Client: Which surface of my target, a DUF2624 domain-containing protein from Bacillaceae, does this antibody Fv cover?

Target: MNIIMQQLINQKINSITESEFIQLAHKHGYQVTPAQTKAIFKIIKAQRIDIGNRSQIDQILERLRTETDPYIAGVVDELFEQFQHYLD

Starting Fv: VH: QVQLVQSGAEVKKPGSSVKVSCKASGGNLNNLYSSWVRQAPGQGLEYLGWIKPNIDIIKYNEKFKGRVTITADKSTSTAYMELSSLRSEDTAVYYCARFNFGVFFPNNFDYWGQGTMVTVSS VL: DVVMTQSPLSLPVTLGQPASISCRSSQSLEDWRGRLRLYWFQQRPGQSPRRLIYKVSNRASGVPDRFSGSGSGTDFTLKISRVEAEDVGVYYCMQFVKSRITFGQGTKLEIK

Predicted complex (target, then binder):
Amino acid sequence: MNIIMQQLINQKINSITESEFIQLAHKHGYQVTPAQTKAIFKIIKAQRIDIGNRSQIDQILERLRTETDPYIAGVVDELFEQFQHYLD
Amino acid sequence: QVQLVQSGAEVKKPGSSVKVSCKASGGNLNNLYSSWVRQAPGQGLEYLGWIKPNIDIIKYNEKFKGRVTITADKSTSTAYMELSSLRSEDTAVYYCARFNFGVFFPNNFDYWGQGTMVTVSS
Amino acid sequence: DVVMTQSPLSLPVTLGQPASISCRSSQSLEDWRGRLRLYWFQQRPGQSPRRLIYKVSNRASGVPDRFSGSGSGTDFTLKISRVEAEDVGVYYCMQFVKSRITFGQGTKLEIK
């Protein structure tokens, strides 16, 4: 994994606002409501995210799956997958 | 209902180029991987490359690097594949496809064009 | 590149009987999050391919439950519990690790 690119991705993820997240999801073709976004943010903002920390990301996705729903976990998982294309 | 419609069959001479189009109708598929796959007569599937149109990420099969160019026009929902310096072994049916690799989406469909026969002969 | 090897390449099956197709990869198909990036496609005679299974064992929308996928490491299997006439065609495994795609050679399933 490219360490400089990982740091840039982490900065973007950890600074993202709810409005920016909704726009990002829509840009990638996913529909999320403000209520769903609040639920997502409660989970993702509970810690500082490192996209290269596999254990942390898996725990976040599992919390999303159980505390919201599988569709929401799917959207976040797909958005994380898009970042991997930049790191390859 | 969404459909992928490809441009018609082509007969080409060696050394020339071909550009195949793939239009999505009945919906917007710009969030899906737009992939190109070919199949020579009696042979298996061979991957050419993909593009994610919404975010402009492109990856090619290194076997075709330098000869294949994949583009997309989001406003017309059309993807294009151009193969240059054609040879007889490039004779194949060329497919476009749209899909993602996610696990959780309840409607995780893939879409395929009808195929475009490209024949390369002298 | 990751090489995908299928066996058998030709699979004659009696209608109503099970079928099993093996796929082996030259490298691990684990992505950076430990998920296995293995997919199965079906191509019926004269038709475009369609996806059957994504990420080893997840059936795509509209795929009958007689199709199942399994595997780990570098060894993967597609099973059809009871072959029907419409299942005739060629089956391909595919990998998608590190943004790269390769297909197996294909397994031609026929009714004998």

Consultant: A mostly helical face, running from Tyr71 past acidic Asp77, Glu78 and Glu81 to His85 and Asp88, with His28, Tyr30, Ile51 and Arg54 alongside. Binder residues carry VH or VL, target residues have no prefix, and numbering is sequential along each chain. All structures and effects on binding here are computed, not measured.

Client: Is the design with VL Glu30 to Ser, VL Arg37 to Tyr and VL Ser99 to Arg worth pursuing?

Consultant: No, it is predicted to bind worse. In the parent, meaning the best design so far, VL Arg37 forms a salt bridge with Glu81, VL Ser99 hydrogen-bonds to His85 and Asp88, and VL Glu30 grazes Arg54. Losing those bonds may hurt, but the variant has no reliable placement to inspect.

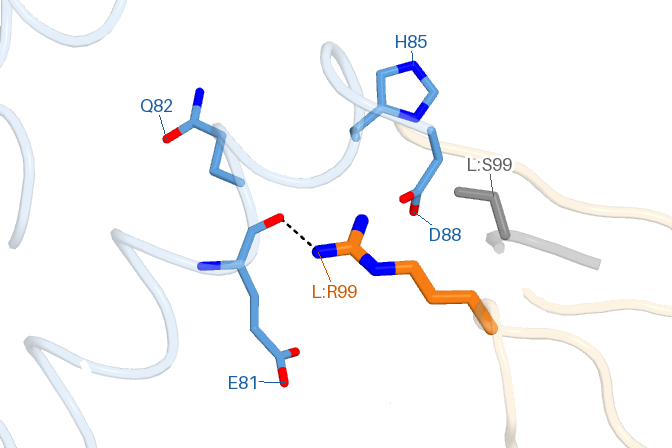
VL Ser99 to Arg near His85 and Asp88, with the old side chain gray, the new one orange and target residues blue. The close-ups each come from a single predicted structure, whose polar contacts are dashed; the text goes by what most predictions agree on, which may be fewer bonds.

Client: Sort VH Asn31 to Pro, VH Phe105 to His and VL Ser99 to Arg, together, into stronger, weaker or unchanged.

Consultant: Weaker, by prediction. The parent's VH Phe105 lies against a largely nonpolar patch including Tyr30, Tyr71 and Val75, which polar histidine may suit less. VH Asn31 makes only glancing contact, and VL Ser99 again loses its hydroxyl. The new geometry is uncertain, and I cannot single out one substitution.

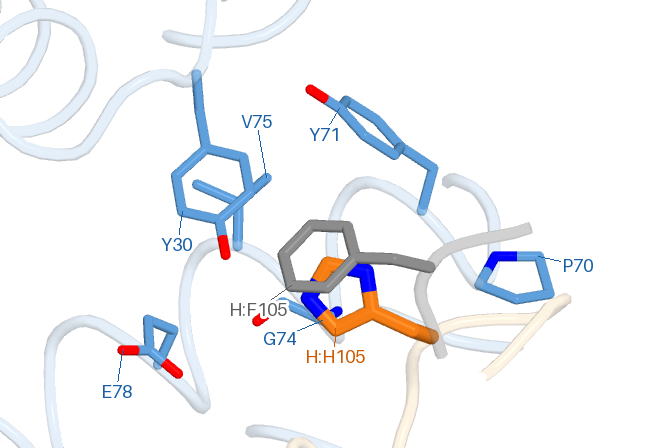
VH Phe105 to His near Tyr30, Tyr71 and Val75.

Client: Characterise the effect of VH Ile58 to Val with VH Phe104 to Leu.

Consultant: Favourable: predicted binding improves, and this becomes the parent. VH Phe104 touches Arg65, Ala73, Gly74 and Asp77, whereas leucine settles against Tyr30, Tyr71, Gly74 and Val75, and VH Phe105 leaves Val75 and Glu78. VH Tyr33 and VH Lys59 gain hydrogen bonds. The smaller side chain may let the Fv seat better, though VH Val58, without steady contact, could act indirectly.

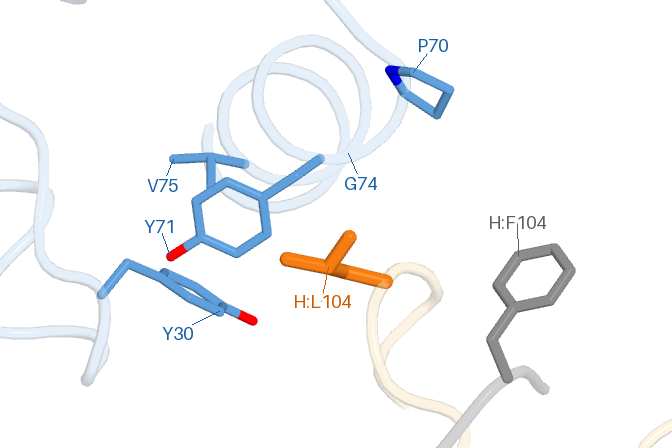
VH Phe104 to Leu near Tyr30, Tyr71 and Val75, with the old binder overlaid on the new pose.

Client: I need something at least as good as the parent. Does VH Ile57 to Leu with VH Phe105 to Leu clear that bar?

Consultant: Yes, it is predicted to surpass it, and both carry forward. VH Leu57 keeps the contacts with His85 and Tyr86, while VH Leu105 reaches Tyr71 as well as Tyr30. VH Asn31 gains a bond to the His28 backbone. Leucine may fit these aromatic surfaces better at either position.

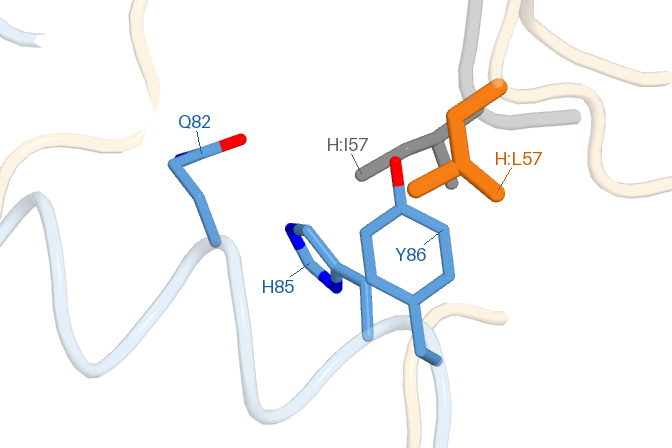
VH Ile57 to Leu near His85 and Tyr86.

Client: My colleague thinks VH Asn54 to Gln with VL Arg100 to Tyr binds more poorly than the parent. Is that true?

Consultant: Yes, far more poorly in the prediction. The longer glutamine still touches Lys27 but loses asparagine's hydrogen bond to its backbone, and VH Asn31 and VH Lys52 lose their bonds to His28. Extra length may unsettle this corner, although VL position 100 also gives up a faint contact with Asp88.

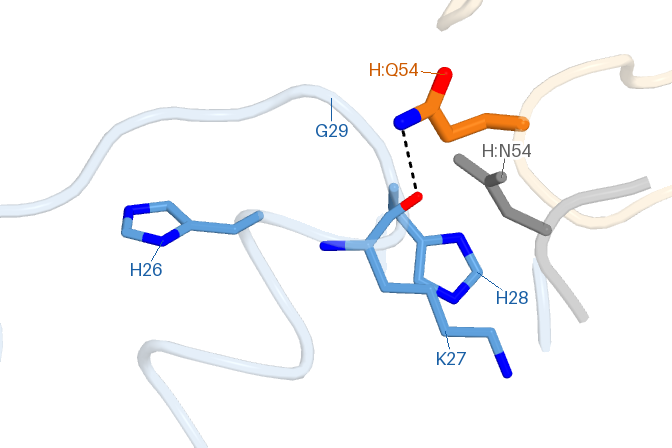
VH Asn54 to Gln near Lys27 and His28.

Client: Would VH Val103 to Trp be a stronger or weaker candidate?

Consultant: Stronger, the prediction suggests, so it becomes the parent. Its own contacts do not explain why: valine skims Asp77 and Glu78, tryptophan just Asp77. The benefit may be indirect, since VH Ile55 now meets Lys27, VH Leu105 meets Gly74 and VL Arg33 meets Ile57, although VH Asn31 loses contacts.

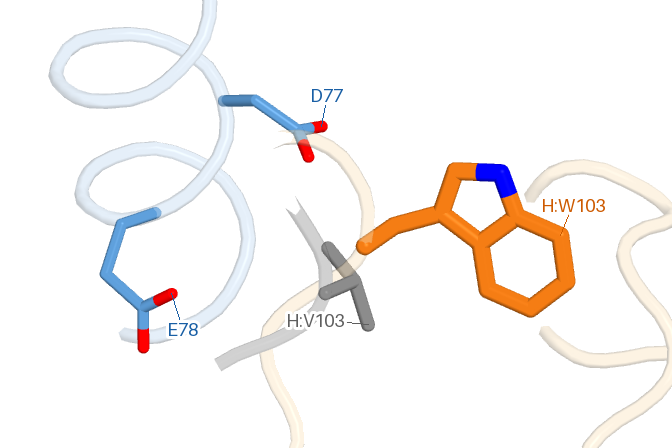
VH Val103 to Trp near Asp77 and Glu78.

Client: Is it worth pursuing VH Trp103 to Phe, VH Phe109 to Glu and VL Trp32 to Ser together?

Consultant: No, computed binding is worse. VL Trp32 rests against Ile51, Phe80 and Gln84 and hydrogen-bonds to Glu81, while little serine only brushes Arg54 and Gln84. That seems the likeliest cost, as VH position 103 stays marginal and VH position 109 has no steady contact.

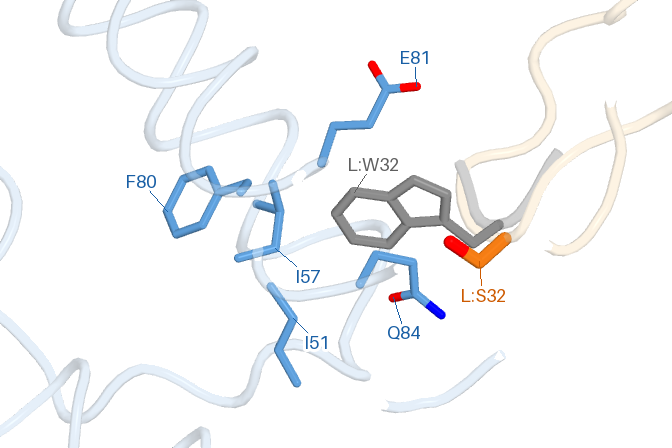
VL Trp32 to Ser near Ile51, Phe80 and Gln84.

Client: Which bin takes VH Trp103 to Arg with VL Trp32 to His: stronger, weaker or unchanged?

Consultant: Far weaker, as modelled. VH Arg103 gains salt bridges to Asp77 and Glu81, but VL His32 lies against Arg54 instead of the Ile51 and Phe80 patch, and VH Leu104 leaves Ala73 and Asp77. New charge pairs apparently cannot make up for that packing.

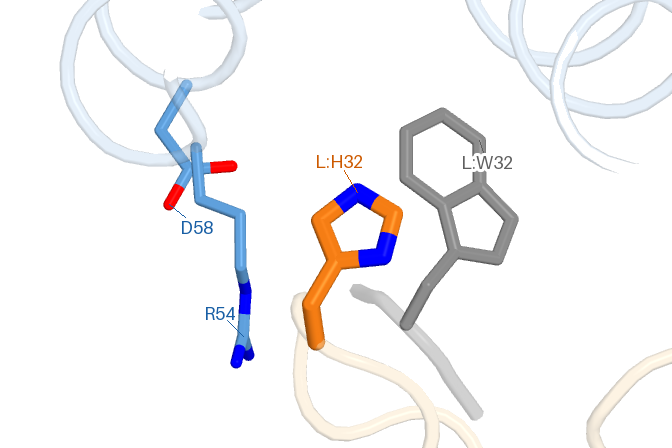
VL Trp32 to His near Arg54 and Asp58, with the old binder overlaid on the new pose.

Client: How would you characterise VH Trp103 to Phe with VL Trp32 to Ser?

Consultant: Very unfavourable: predicted binding suffers greatly. VH Phe103 and VL Ser32 make hydrogen bonds through their backbones to Glu78 and Arg54, respectively. These seem poor compensation for the missing VL indole ring and for contacts lost by VH Leu104 and VH Leu105.

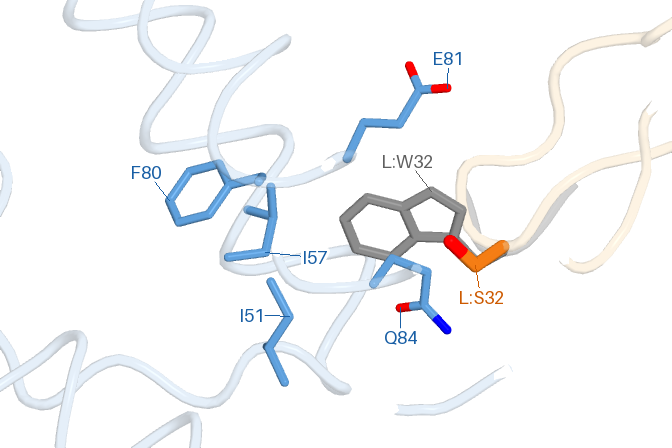
VL Trp32 to Ser near Ile51, Phe80 and Glu81.

Client: Does VH Leu104 to Phe with VL Trp32 to Ser at least match the parent?

Consultant: No, it is predicted to fall far short. VH Phe104 trades Ala73 for Arg65, VL Ser32 again lacks the indole's contacts, and VL Arg35 loses its salt bridge to Glu81. Both substitutions may contribute.

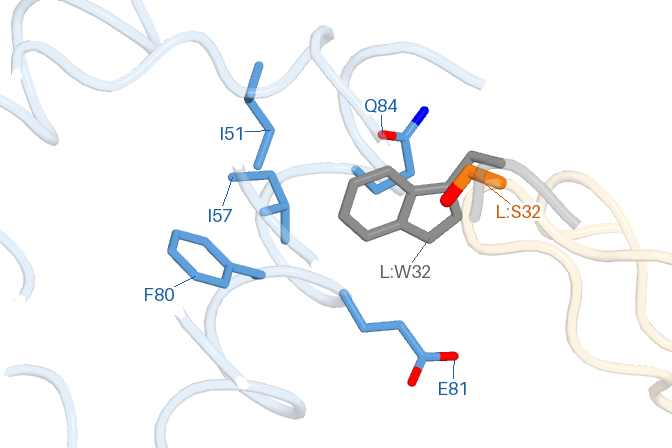
VL Trp32 to Ser near Phe80, Glu81 and Gln84.

Client: My colleague expects VL Trp32 to Ser alone to weaken binding. Do you agree?

Consultant: Yes, the prediction sides with your colleague. Packing against Ile51 and Phe80 disappears, along with the indole's hydrogen bond to Glu81. This isolates the value of VL Trp32, probably its broad nonpolar face combined with a donor. The drop is smaller than with VH Phe104 added, which suggests leucine matters there too.

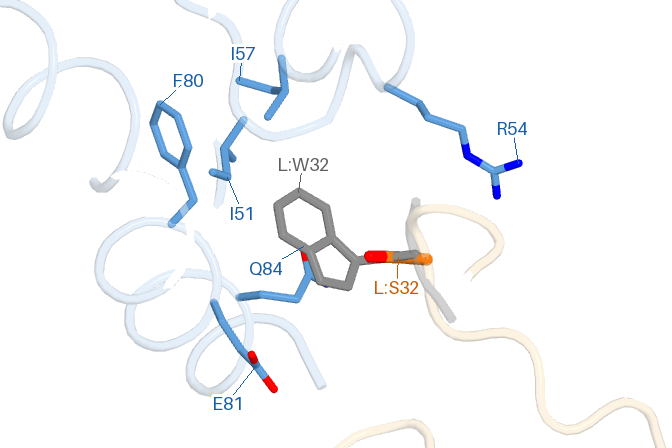
VL Trp32 to Ser near Ile51, Arg54 and Phe80.

Client: Is VH Gly102 to Ser a stronger or weaker candidate?

Consultant: Neither; it is computed to be about equivalent, and the parent stays. Glycine hardly reaches Glu78, whereas serine lies against it and donates a hydrogen bond. The cost of stripping water from these polar groups may cancel the gain.

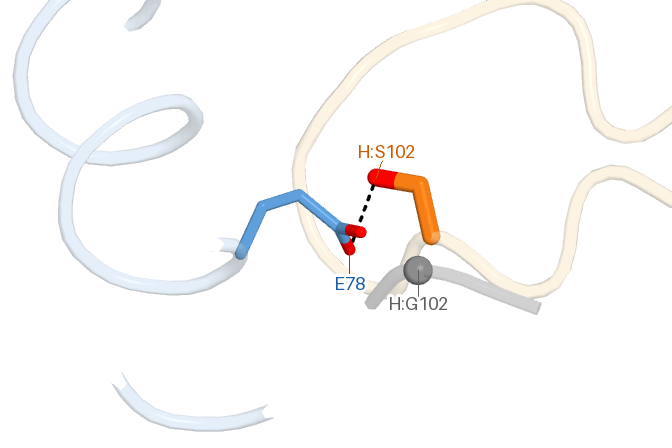
VH Gly102 to Ser near Glu78.

Client: Is the design with VH Asn54 to Ala, VH Gly102 to Ser and VH Phe109 to Glu worth pursuing?

Consultant: Yes, it is predicted to bind better and becomes the parent. VH Ala54 still touches Lys27 but gives up the bond to its backbone, which VH Asn30 now supplies, while VH Asn31 pairs backbone to backbone with His28. VH Ser102 bonds to Glu78, and VH Glu109 stays off the target. A small alanine may let the neighbouring loop approach, but its share is not isolated.

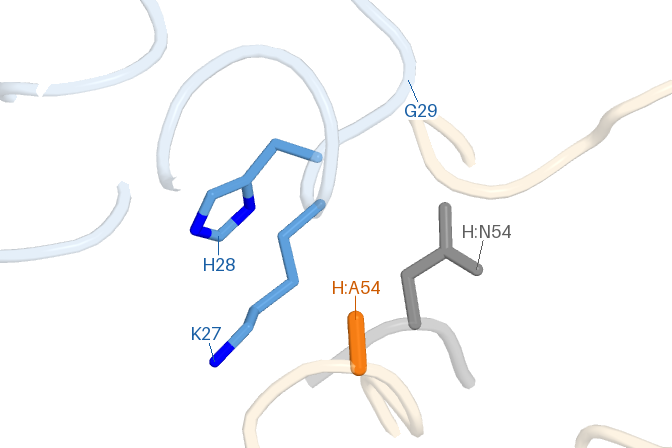
VH Asn54 to Ala near Lys27 and His28.

Client: Characterise VH Trp103 to Phe, VH Leu104 to Phe and VL Trp32 to Ser in combination.

Consultant: Unfavourable: modelled binding drops sharply. VH Phe104 keeps Asp77 but loses Ala73 and Gly74, VL Ser32 vacates the indole's patch, and the new bonds to Lys27 and His28 vanish. A hydrogen bond from the VH Phe103 backbone to Glu78 apparently cannot offset this.

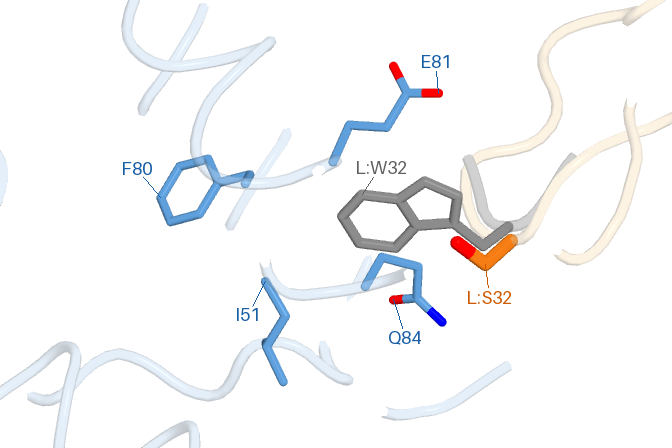
VL Trp32 to Ser near Ile51, Phe80, Glu81 and Gln84.

Client: With the parent as the bar, does VH Leu57 to Trp with VH Leu104 to Phe clear it?

Consultant: No, expected binding falls far below it. VH Trp57 keeps His85 but exchanges Tyr86 for Gln82, VH Phe104 loses Ala73, and the bonds from VH Asn30 and VH Asn31 go. The added bulk may shift how the Fv sits.

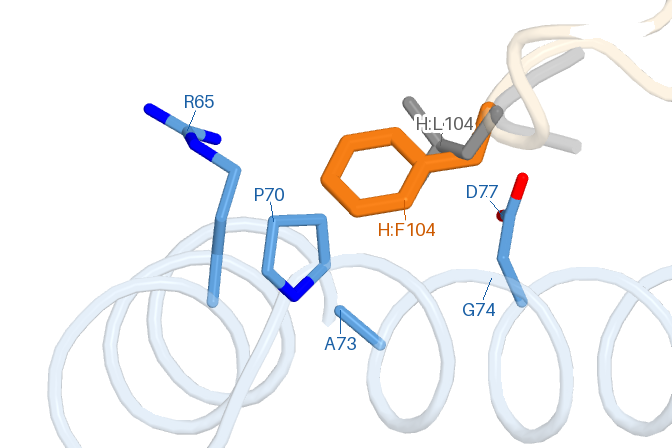
VH Leu104 to Phe near Ala73, Gly74 and Asp77.

Client: Does VH Leu57 to Phe bind more poorly, as my colleague suspects?

Consultant: No, predicted binding is comparable, and the parent stays. Phenylalanine covers His85 and Tyr86 as leucine does, so this site seems to tolerate a modest ring. VH Ile55 gains Gln82, while VH Asn30 and VH Asn31 lose their bonds, suggesting those are not indispensable.

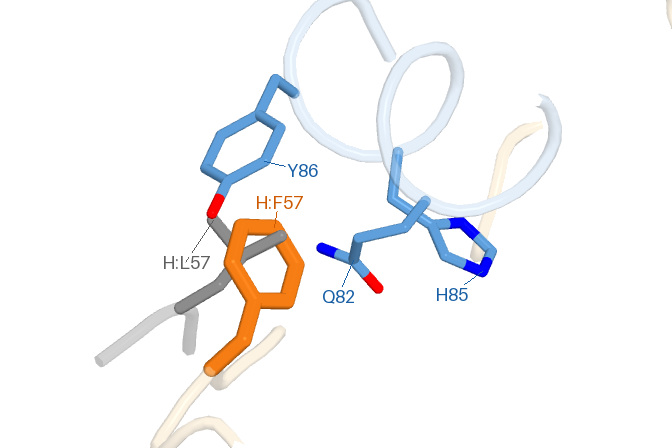
VH Leu57 to Phe near His85 and Tyr86.

Client: Would VH Trp103 to Tyr with VL Arg35 to Ala be stronger or weaker?

Consultant: Weaker, going by the prediction. VH Tyr103 skims Asp77 and Glu78 much as tryptophan does. Alanine, however, removes the VL Arg35 salt bridges to Asp77 and Glu81, and VL Trp32 loses Ile51 and its bond to Glu81. The missing positive charge is the likelier cause.

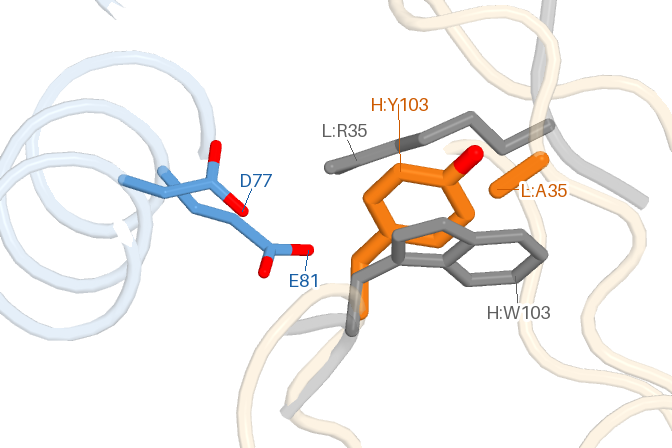
VH Trp103 to Tyr and VL Arg35 to Ala near Asp77 and Glu81.

Client: Which design is best overall?

Consultant: The one carrying Ala54, Leu57, Val58, Ser102, Trp103, Leu104, Leu105 and Glu109 in VH, with VL unchanged. It is predicted to bind far better than the start, with a confidently modelled interface.

Its sequence: VH: QVQLVQSGAEVKKPGSSVKVSCKASGGNLNNLYSSWVRQAPGQGLEYLGWIKPAIDLVKYNEKFKGRVTITADKSTSTAYMELSSLRSEDTAVYYCARFNFSWLLPNNEDYWGQGTMVTVSS VL: DVVMTQSPLSLPVTLGQPASISCRSSQSLEDWRGRLRLYWFQQRPGQSPRRLIYKVSNRASGVPDRFSGSGSGTDFTLKISRVEAEDVGVYYCMQFVKSRITFGQGTKLEIK

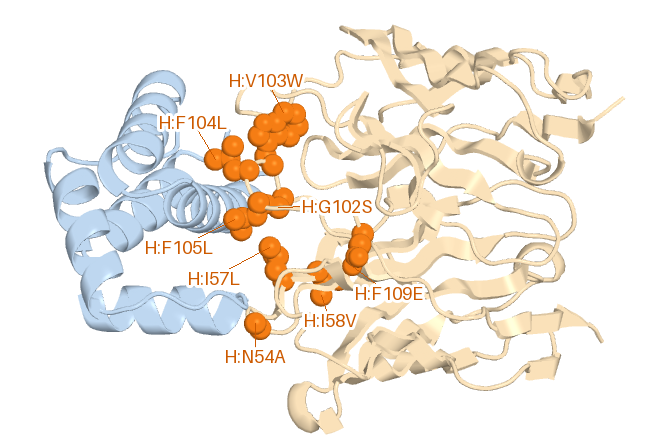
The whole final complex, with the target pale blue, the binder pale orange and side chains that differ from the start as orange spheres.

Client: So what does this target want from a binder?

Consultant: The predictions favour tryptophan at VL 32 against Ile51 and Phe80, with arginines at VL 33, 35 and 37 facing the acidic stretch around Asp77 and Glu81. They favour designs with leucines at VH 104 and 105 along the helix near Gly74, and leucine or phenylalanine at VH 57 on His85 and Tyr86. VH Tyr33, VH Trp50 and small, polar VL Ser99 also surround His85. Tryptophan is preferred to valine at VH 103 despite scant contact, and alanine fits at VH 54.

They argue most clearly against shrinking VL Trp32. From combined substitutions only, they also discourage phenylalanine at VH 104, tryptophan at VH 57, glutamine at VH 54, histidine at VH 105, arginine at VL 99, and removing VL Arg35 or VL Arg37. An added hydrogen bond or salt bridge does not guarantee a predicted gain, especially when packing is lost.